Engineer: The target is the TnpV protein from Clostridia, with this sequence: MGRKKEELSIFEQMGGTYTEKDGILYPNICIGEEETEAMQNTFSGKYGDLWKKYLKENQLERYYHLVHLGQLRQKAAEINEEANELLERIMQKYLQKHKPENPDSTMEMWQLREQAKAMAEEVVLQDVVYCYH

The starting nanobody is: QVQLVESGGGLVQAGGSLRLSCAASRSDFRIVEMGWYRQAPGKQRELVADIFSLGNTFYADSVKGRFTIARDNAKNTAYLQMNSLKPEDTAVYYCNALLARRPGGELWGQGTQVTVSS

Here is the predicted structure of the unmutated complex.
Amino acid sequence: MGRKKEELSIFEQMGGTYTEKDGILYPNICIGEEETEAMQNTFSGKYGDLWKKYLKENQLERYYHLVHLGQLRQKAAEINEEANELLERIMQKYLQKHKPENPDSTMEMWQLREQAKAMAEEVVLQDVVYCYH
Amino acid sequence: QVQLVESGGGLVQAGGSLRLSCAASRSDFRIVEMGWYRQAPGKQRELVADIFSLGNTFYADSVKGRFTIARDNAKNTAYLQMNSLKPEDTAVYYCNALLARRPGGELWGQGTQVTVSS
């Protein structure tokens, strides 16, 4: 941000701030503290979003506790990262154990990877995503 | 810290049976996968059997039909029933567990000796 304070935009004069990502400044669009839940429900990855939904439906007190602390999105992103890392570990273990009969067959390799993903996802959903955090 | 407590090894005659147990020292966390590897002197450690929290199992070809793995999720404990033992099964057997949470990731037991005599 290269602006002087006396040249602040109307957004900045009302207390607006920016978040930098990849060298680009994005305005933080929350103007009222009353809107914190809506801002925290932005996309947090496939598993993070599934976890937030699970939490709201099954662990309501914990859900609103995280909303009040302003931590729901951050926690959901952490859960998403953990879920994806576990998914990859399970897939790797599965594929180490299950090899194609023809290693040059792209169709057979694709089928094995889809089987690994389906099994790994069921485990990840049960053991990470649909859990209290 | 979480530890794996192994038991059930020993000396047995060929054709006999042993049951290995591996229990996590705590039950307040989720274990995604539990299993056994074995290592004979001078050989590489090899997967014997494992089992996922949903009940999916995998067995090495050398033990299929003779070994059975099971788990009790409430106790975070796995069992390996080893039947029709052969001298080739002689090895140190190591319990392995994959945790659901990133801290602590993968755990290994200290190993238990299984010796199968003629």

Analyst: All structures here, and all judgments of whether an edit strengthens, weakens or preserves binding, are computed rather than measured.

Engineer: Numbering sequentially along each chain, the first step is D28P in the binder's CDR1. What does it do?

Analyst: It is expected to leave affinity about the same. Neither aspartate nor proline keeps a lasting contact with the target, which probably explains why losing the charge matters little. The starting design remains the baseline.

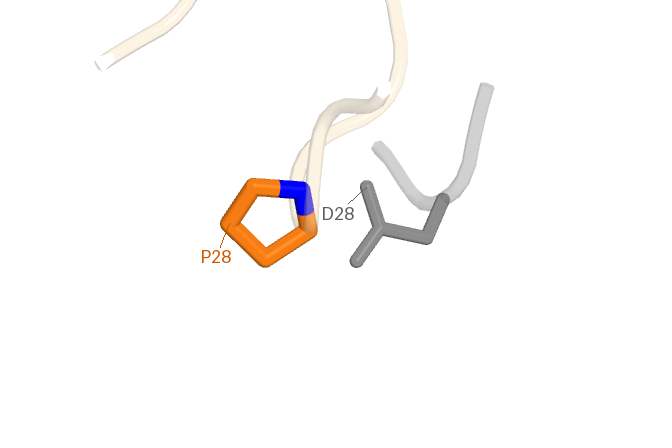
D28P is shown with the old binder laid onto the new pose, the old side chain gray and the new orange; target residues are blue in close-ups, but none is near enough here. Dashes in these pictures mark polar contacts in a single prediction; the text goes by what most predictions agree on, which may be fewer bonds.

Engineer: What about F58Y in CDR2?

Analyst: Predicted affinity is essentially unchanged. Phenylalanine rests against target K97 and H98, while tyrosine keeps only K97, and binder R102 now lies against target E81. The ring seems to tolerate a hydroxyl without profiting from it, so F58 stays.

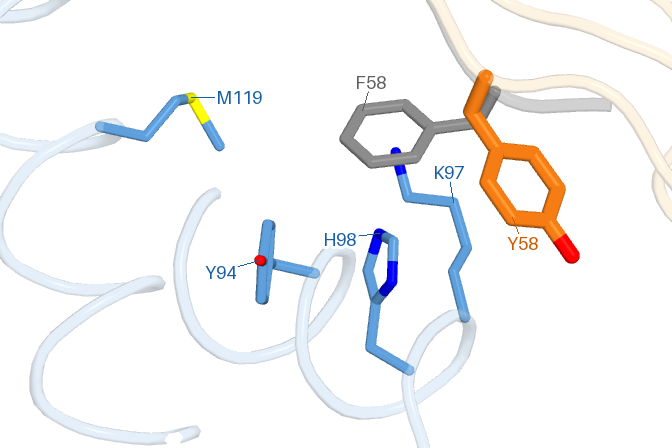
F58Y is shown with target Y94, K97, H98 and M119.

Engineer: How does V32Y in CDR1 fare?

Analyst: It is expected to reduce affinity sharply. Valine sits against L86, I90, V123 and D127 on the target's helices, and with tyrosine the binder cannot be placed reliably. The ring may be too large for that space. The edit is dropped.

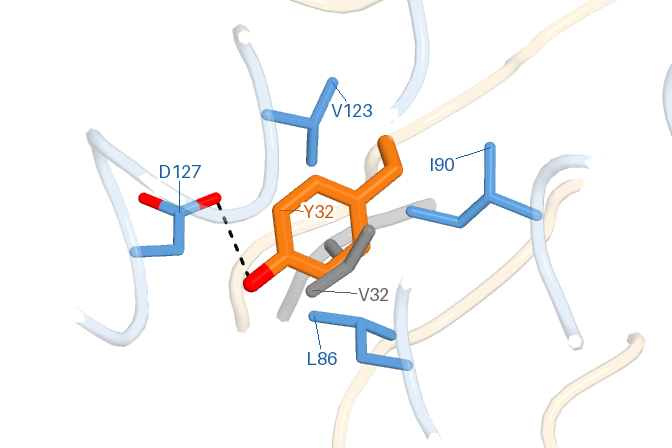
V32Y is shown with target L86, I90, V123 and D127.

Engineer: And V32W/S53N, spanning CDR1 and CDR2?

Analyst: The pair is expected to reduce affinity. In the baseline, binder V32 fits against the helices and binder S53 hydrogen-bonds to target Q126 and D127. The variant has no dependable binding geometry. Tryptophan's bulk or asparagine's longer reach could be responsible, but this step cannot separate them. Neither is kept.

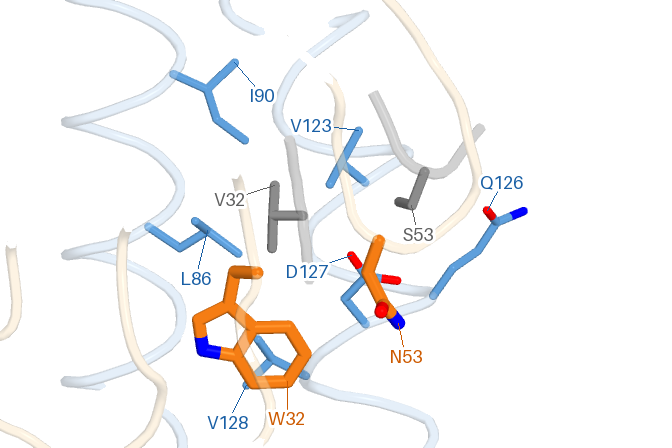
V32W/S53N is shown with target L86, I90, V123, Q126, D127 and V128.

Engineer: What happens with V32A?

Analyst: This edit is expected to enhance affinity greatly. Alanine touches only target L86, giving up valine's contacts with I90, V123 and D127. Elsewhere, binder D50 now presses against target K97, and binder R101 meets target V128 and hydrogen-bonds to H133. A smaller side chain plausibly lets the surrounding loops settle better onto the target. V32A enters the baseline.

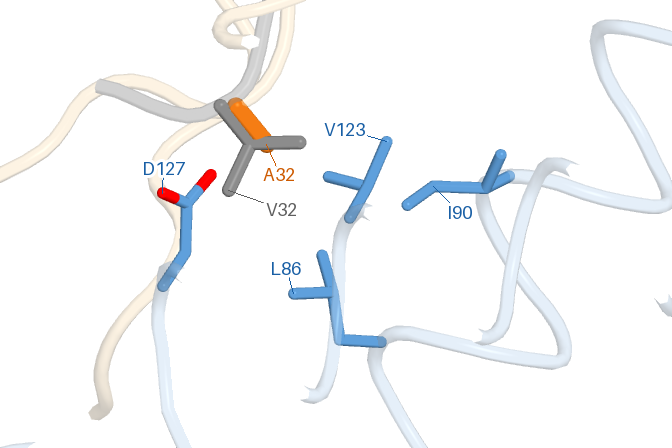
V32A is shown with target L86, I90, V123 and D127.

Engineer: What comes of F58L/R102W, in CDR2 and CDR3?

Analyst: Together they are expected to reduce affinity. Leucine retains target K97 and H98 and adds Y94. Tryptophan lies along target E81, E82 and E85 and hydrogen-bonds to E85, but cannot make arginine's salt bridges to E81 and E85. Packing also lapses between binder D50 and target K97, and between binder F52 and target V123. The cost could come from losing either the ring at 58 or the charge at 102. The baseline stands.

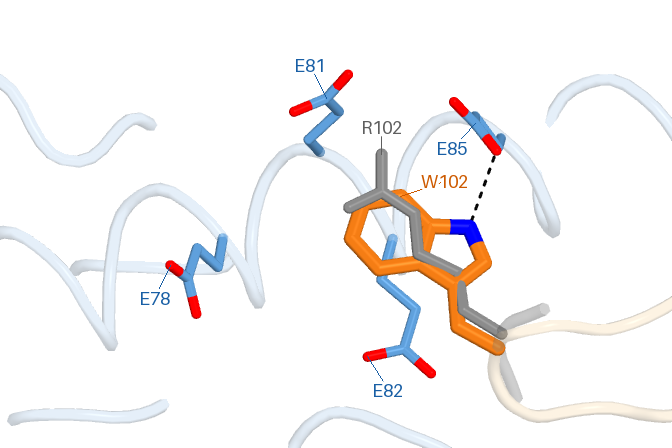
R102W is shown with target E78, E81, E82 and E85.

Engineer: Back in CDR1, what does A32R do?

Analyst: A large reduction in affinity is expected. Alanine's small contact with target L86 gives way to a complex too uncertain to interpret. Arginine could in principle pair with target D127, but it probably fits poorly in a tight, mostly hydrophobic site. A32 stays.

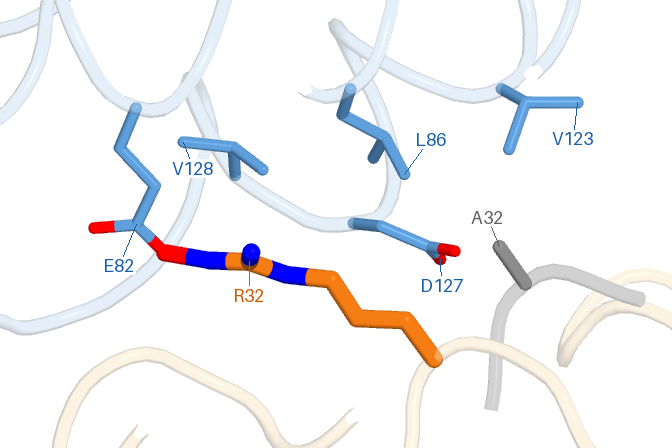
A32R is shown with target E82, L86, V123, D127 and V128.

Engineer: How about R30K/G104P, in CDR1 and CDR3?

Analyst: That combination is expected to enhance affinity. Binder R30 lies against target D127 and C131, with a salt bridge to D127, whereas lysine only grazes that area. Glycine 104 has no persistent contact, but proline rests on target E82, E85 and L86.

There are apparent costs: binder A100 leaves target D127, binder R102 leaves target E81, and binder R101 comes near the like charge of target K75. Proline may compensate by adding nonpolar surface and stiffening the loop, though neither edit is assessed alone. Both join the baseline.

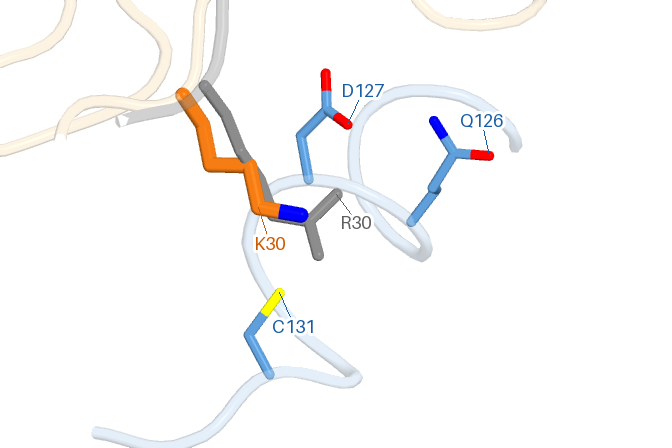
R30K is shown with target Q126, D127 and C131.

Engineer: What is the result of A32I?

Analyst: It is expected to reduce affinity substantially. Isoleucine reaches target I90, V123 and D127 as well as L86, much as valine does. Meanwhile, binder R101 loses its salt bridge to target E82, and binder R102 regains one to target E81. Although the side chain touches more of the target, its bulk seems to disturb the overall fit. Alanine is retained.

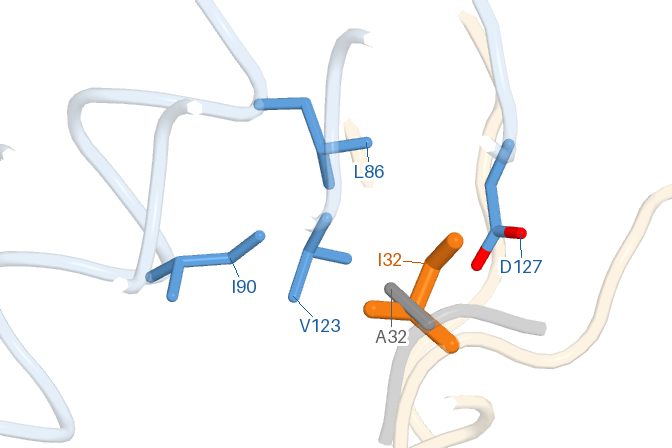
A32I is shown with target L86, I90, V123 and D127.

Engineer: And S53A in CDR2?

Analyst: Expected affinity falls steeply. Serine hydrogen-bonds to target Q126 and D127, while alanine has no hydroxyl and merely brushes V123. Binder L54 also loses target Q126, and binder A32 and L98 lose target L86. A new salt bridge from binder K30 to target D127 does not make up for this. The hydroxyl appears to anchor the loop, and S53 stays.

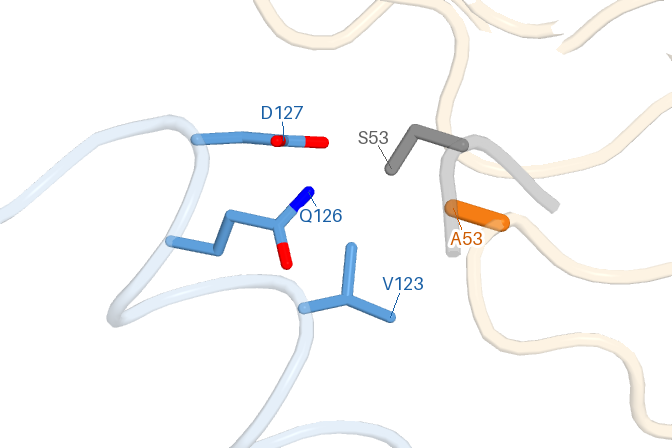
S53A is shown with target V123, Q126 and D127.

Engineer: What does S53R/L99F, in CDR2 and CDR3, bring?

Analyst: This step is expected to reduce affinity markedly. Arginine replaces serine's hydrogen bonds with packing and a salt bridge at target D127, and binder L54 again loses target Q126. Leucine 99 only skims target L86, and phenylalanine finds no stable partner. A long, charged side chain may be a poor substitute for short hydrogen bonds, although L99F could share the blame. Both are discarded.

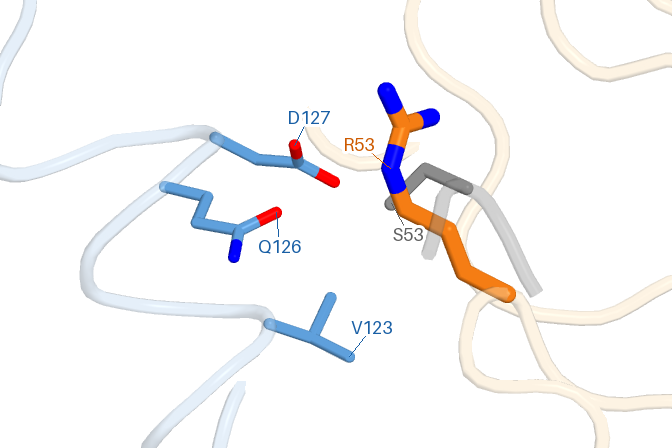
S53R is shown with target V123, Q126 and D127.

Engineer: How does F58I in CDR2 compare with the baseline?

Analyst: It is expected to reduce affinity greatly. Isoleucine keeps target K97 and H98 and adds Y94, so its own contacts do not explain the result. However, binder E33 and D50 both lose their salt bridges to target K97. The flat ring may hold that lysine in place better than a branched side chain does. F58 is kept.

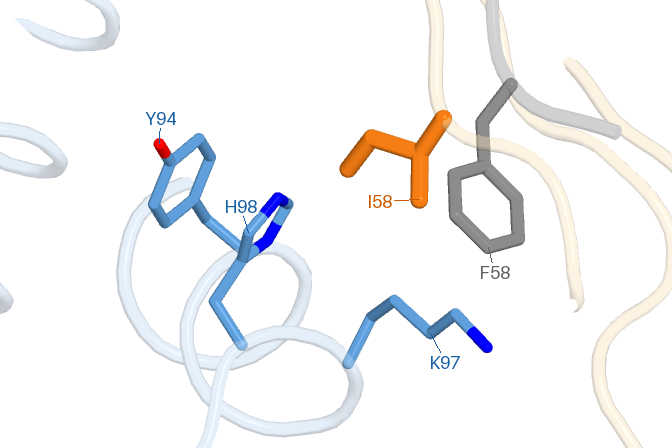
F58I is shown with target Y94, K97 and H98.

Engineer: And F58D at the same position?

Analyst: Here too, a large reduction in affinity is expected. Aspartate hydrogen-bonds to target H98 but gives up the ring's packing against K97 and H98, and binder E33 no longer rests against target K93. This patch seems to favor a broad surface along the lysine's hydrocarbon stem over another negative charge. The baseline is unchanged.

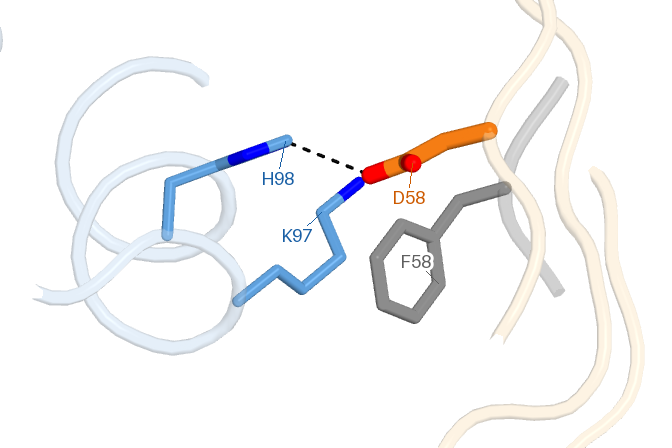
F58D is shown with target K97 and H98.

Engineer: What about F52Y, also in CDR2?

Analyst: It is expected to enhance affinity. Phenylalanine contacts target I90, M119 and V123. Tyrosine keeps M119 and V123 and adds a hydrogen bond to K97. Binder K30 also settles against target D127, while binder E33 loses its salt bridge to target K93. The gain plausibly comes from the hydroxyl finding a polar partner while the ring still covers hydrophobic surface. F52Y is carried forward.

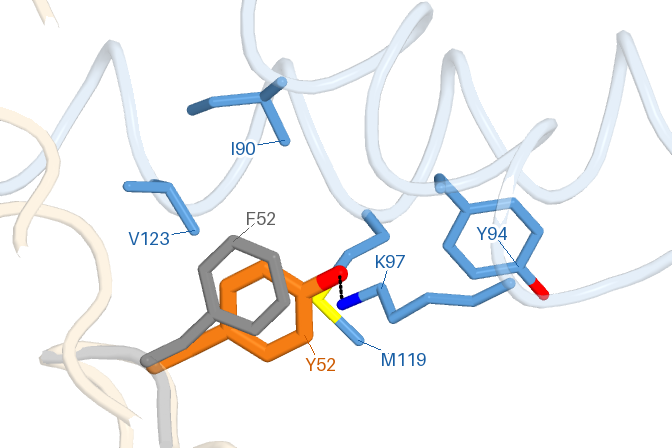
F52Y is shown with target I90, Y94, K97, M119 and V123.

Engineer: How does L54M/F58K do in that loop?

Analyst: These edits are expected to reduce affinity strongly. Methionine touches the same target residues as leucine: E122, V123 and Q126. Lysine keeps target H98 but loses K97, and binder R101 loses target E82 and V128. Replacing the ring with a positive charge beside target K97 is a plausible cause, though methionine's effect is not isolated. Neither edit is adopted.

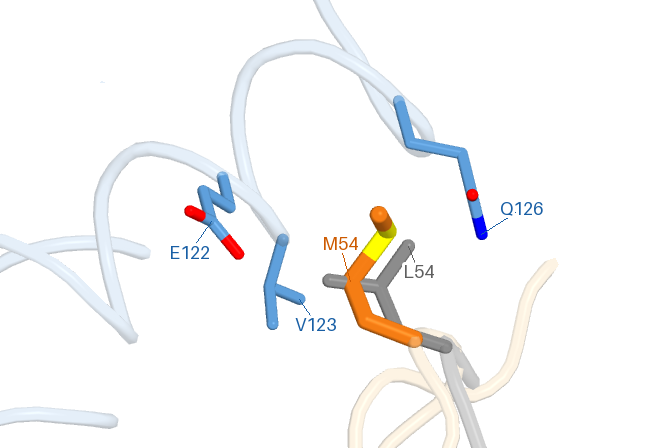
L54M is shown with target E122, V123 and Q126.

Engineer: What does S53A do now that the baseline carries Y52?

Analyst: Again it is expected to reduce affinity sharply. The hydrogen bonds to target Q126 and D127 vanish, leaving only a glancing contact with D127. Binder R101 and R102 also lose their polar links to target E82. The same outcome in both backgrounds supports an anchoring role for the hydroxyl, so serine remains.

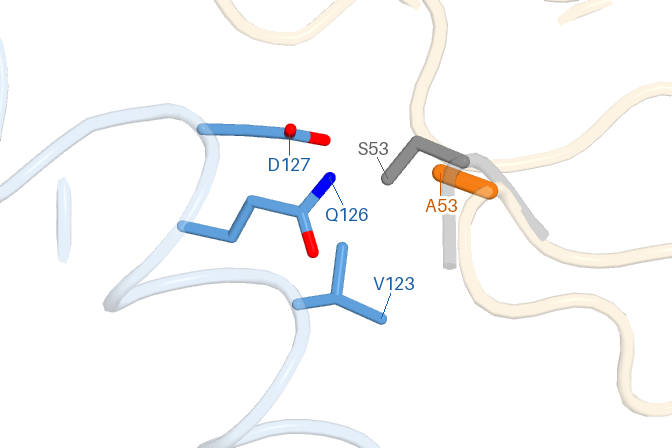
S53A is shown with target V123, Q126 and D127.

Engineer: Which design comes out best overall?

Analyst: The one carrying R30K/V32A/F52Y/G104P. Its interface is modelled with confidence, and its predicted affinity is far above the starting design's.

Its sequence is: QVQLVESGGGLVQAGGSLRLSCAASRSDFKIAEMGWYRQAPGKQRELVADIYSLGNTFYADSVKGRFTIARDNAKNTAYLQMNSLKPEDTAVYYCNALLARRPPGELWGQGTQVTVSS

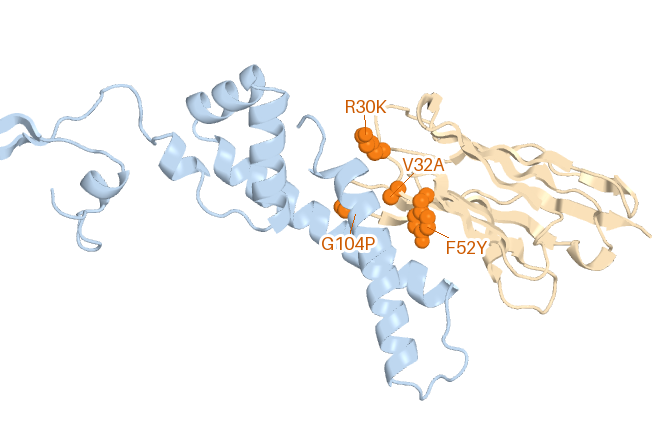
The whole final complex is shown with the target pale blue, the binder pale orange and the side chains that differ from the start as orange spheres.

Engineer: What does this target want from a binder?

Analyst: The predictions favor a very small side chain at binder position 32, facing target L86, and a serine at 53 to hydrogen-bond with target Q126 and D127. They favor aromatic rings in CDR2: tyrosine at 52, covering target M119 and V123 while bonding to K97, and phenylalanine or tyrosine at 58, lying against K97. Lysine at 30 and proline at 104 are favored as a pair, with the proline against target E82, E85 and L86.

Several unedited positions also carry the modelled interface, though their preferences are untested. Acidic binder residues E33, D50 and E106 pair with the target lysines K93 and K97. Binder L54 lies on target E122, V123 and Q126, L98 lies on target L86 and R89, and R101 links target E82 and H133.

The predictions argue against bulk at binder position 32, removing the hydroxyl at 53, and trading the ring at 58 for a branched or charged side chain. At 32 and 58, isoleucine touches more of the target yet lowers predicted affinity, so an edit is best judged by how the whole interface responds.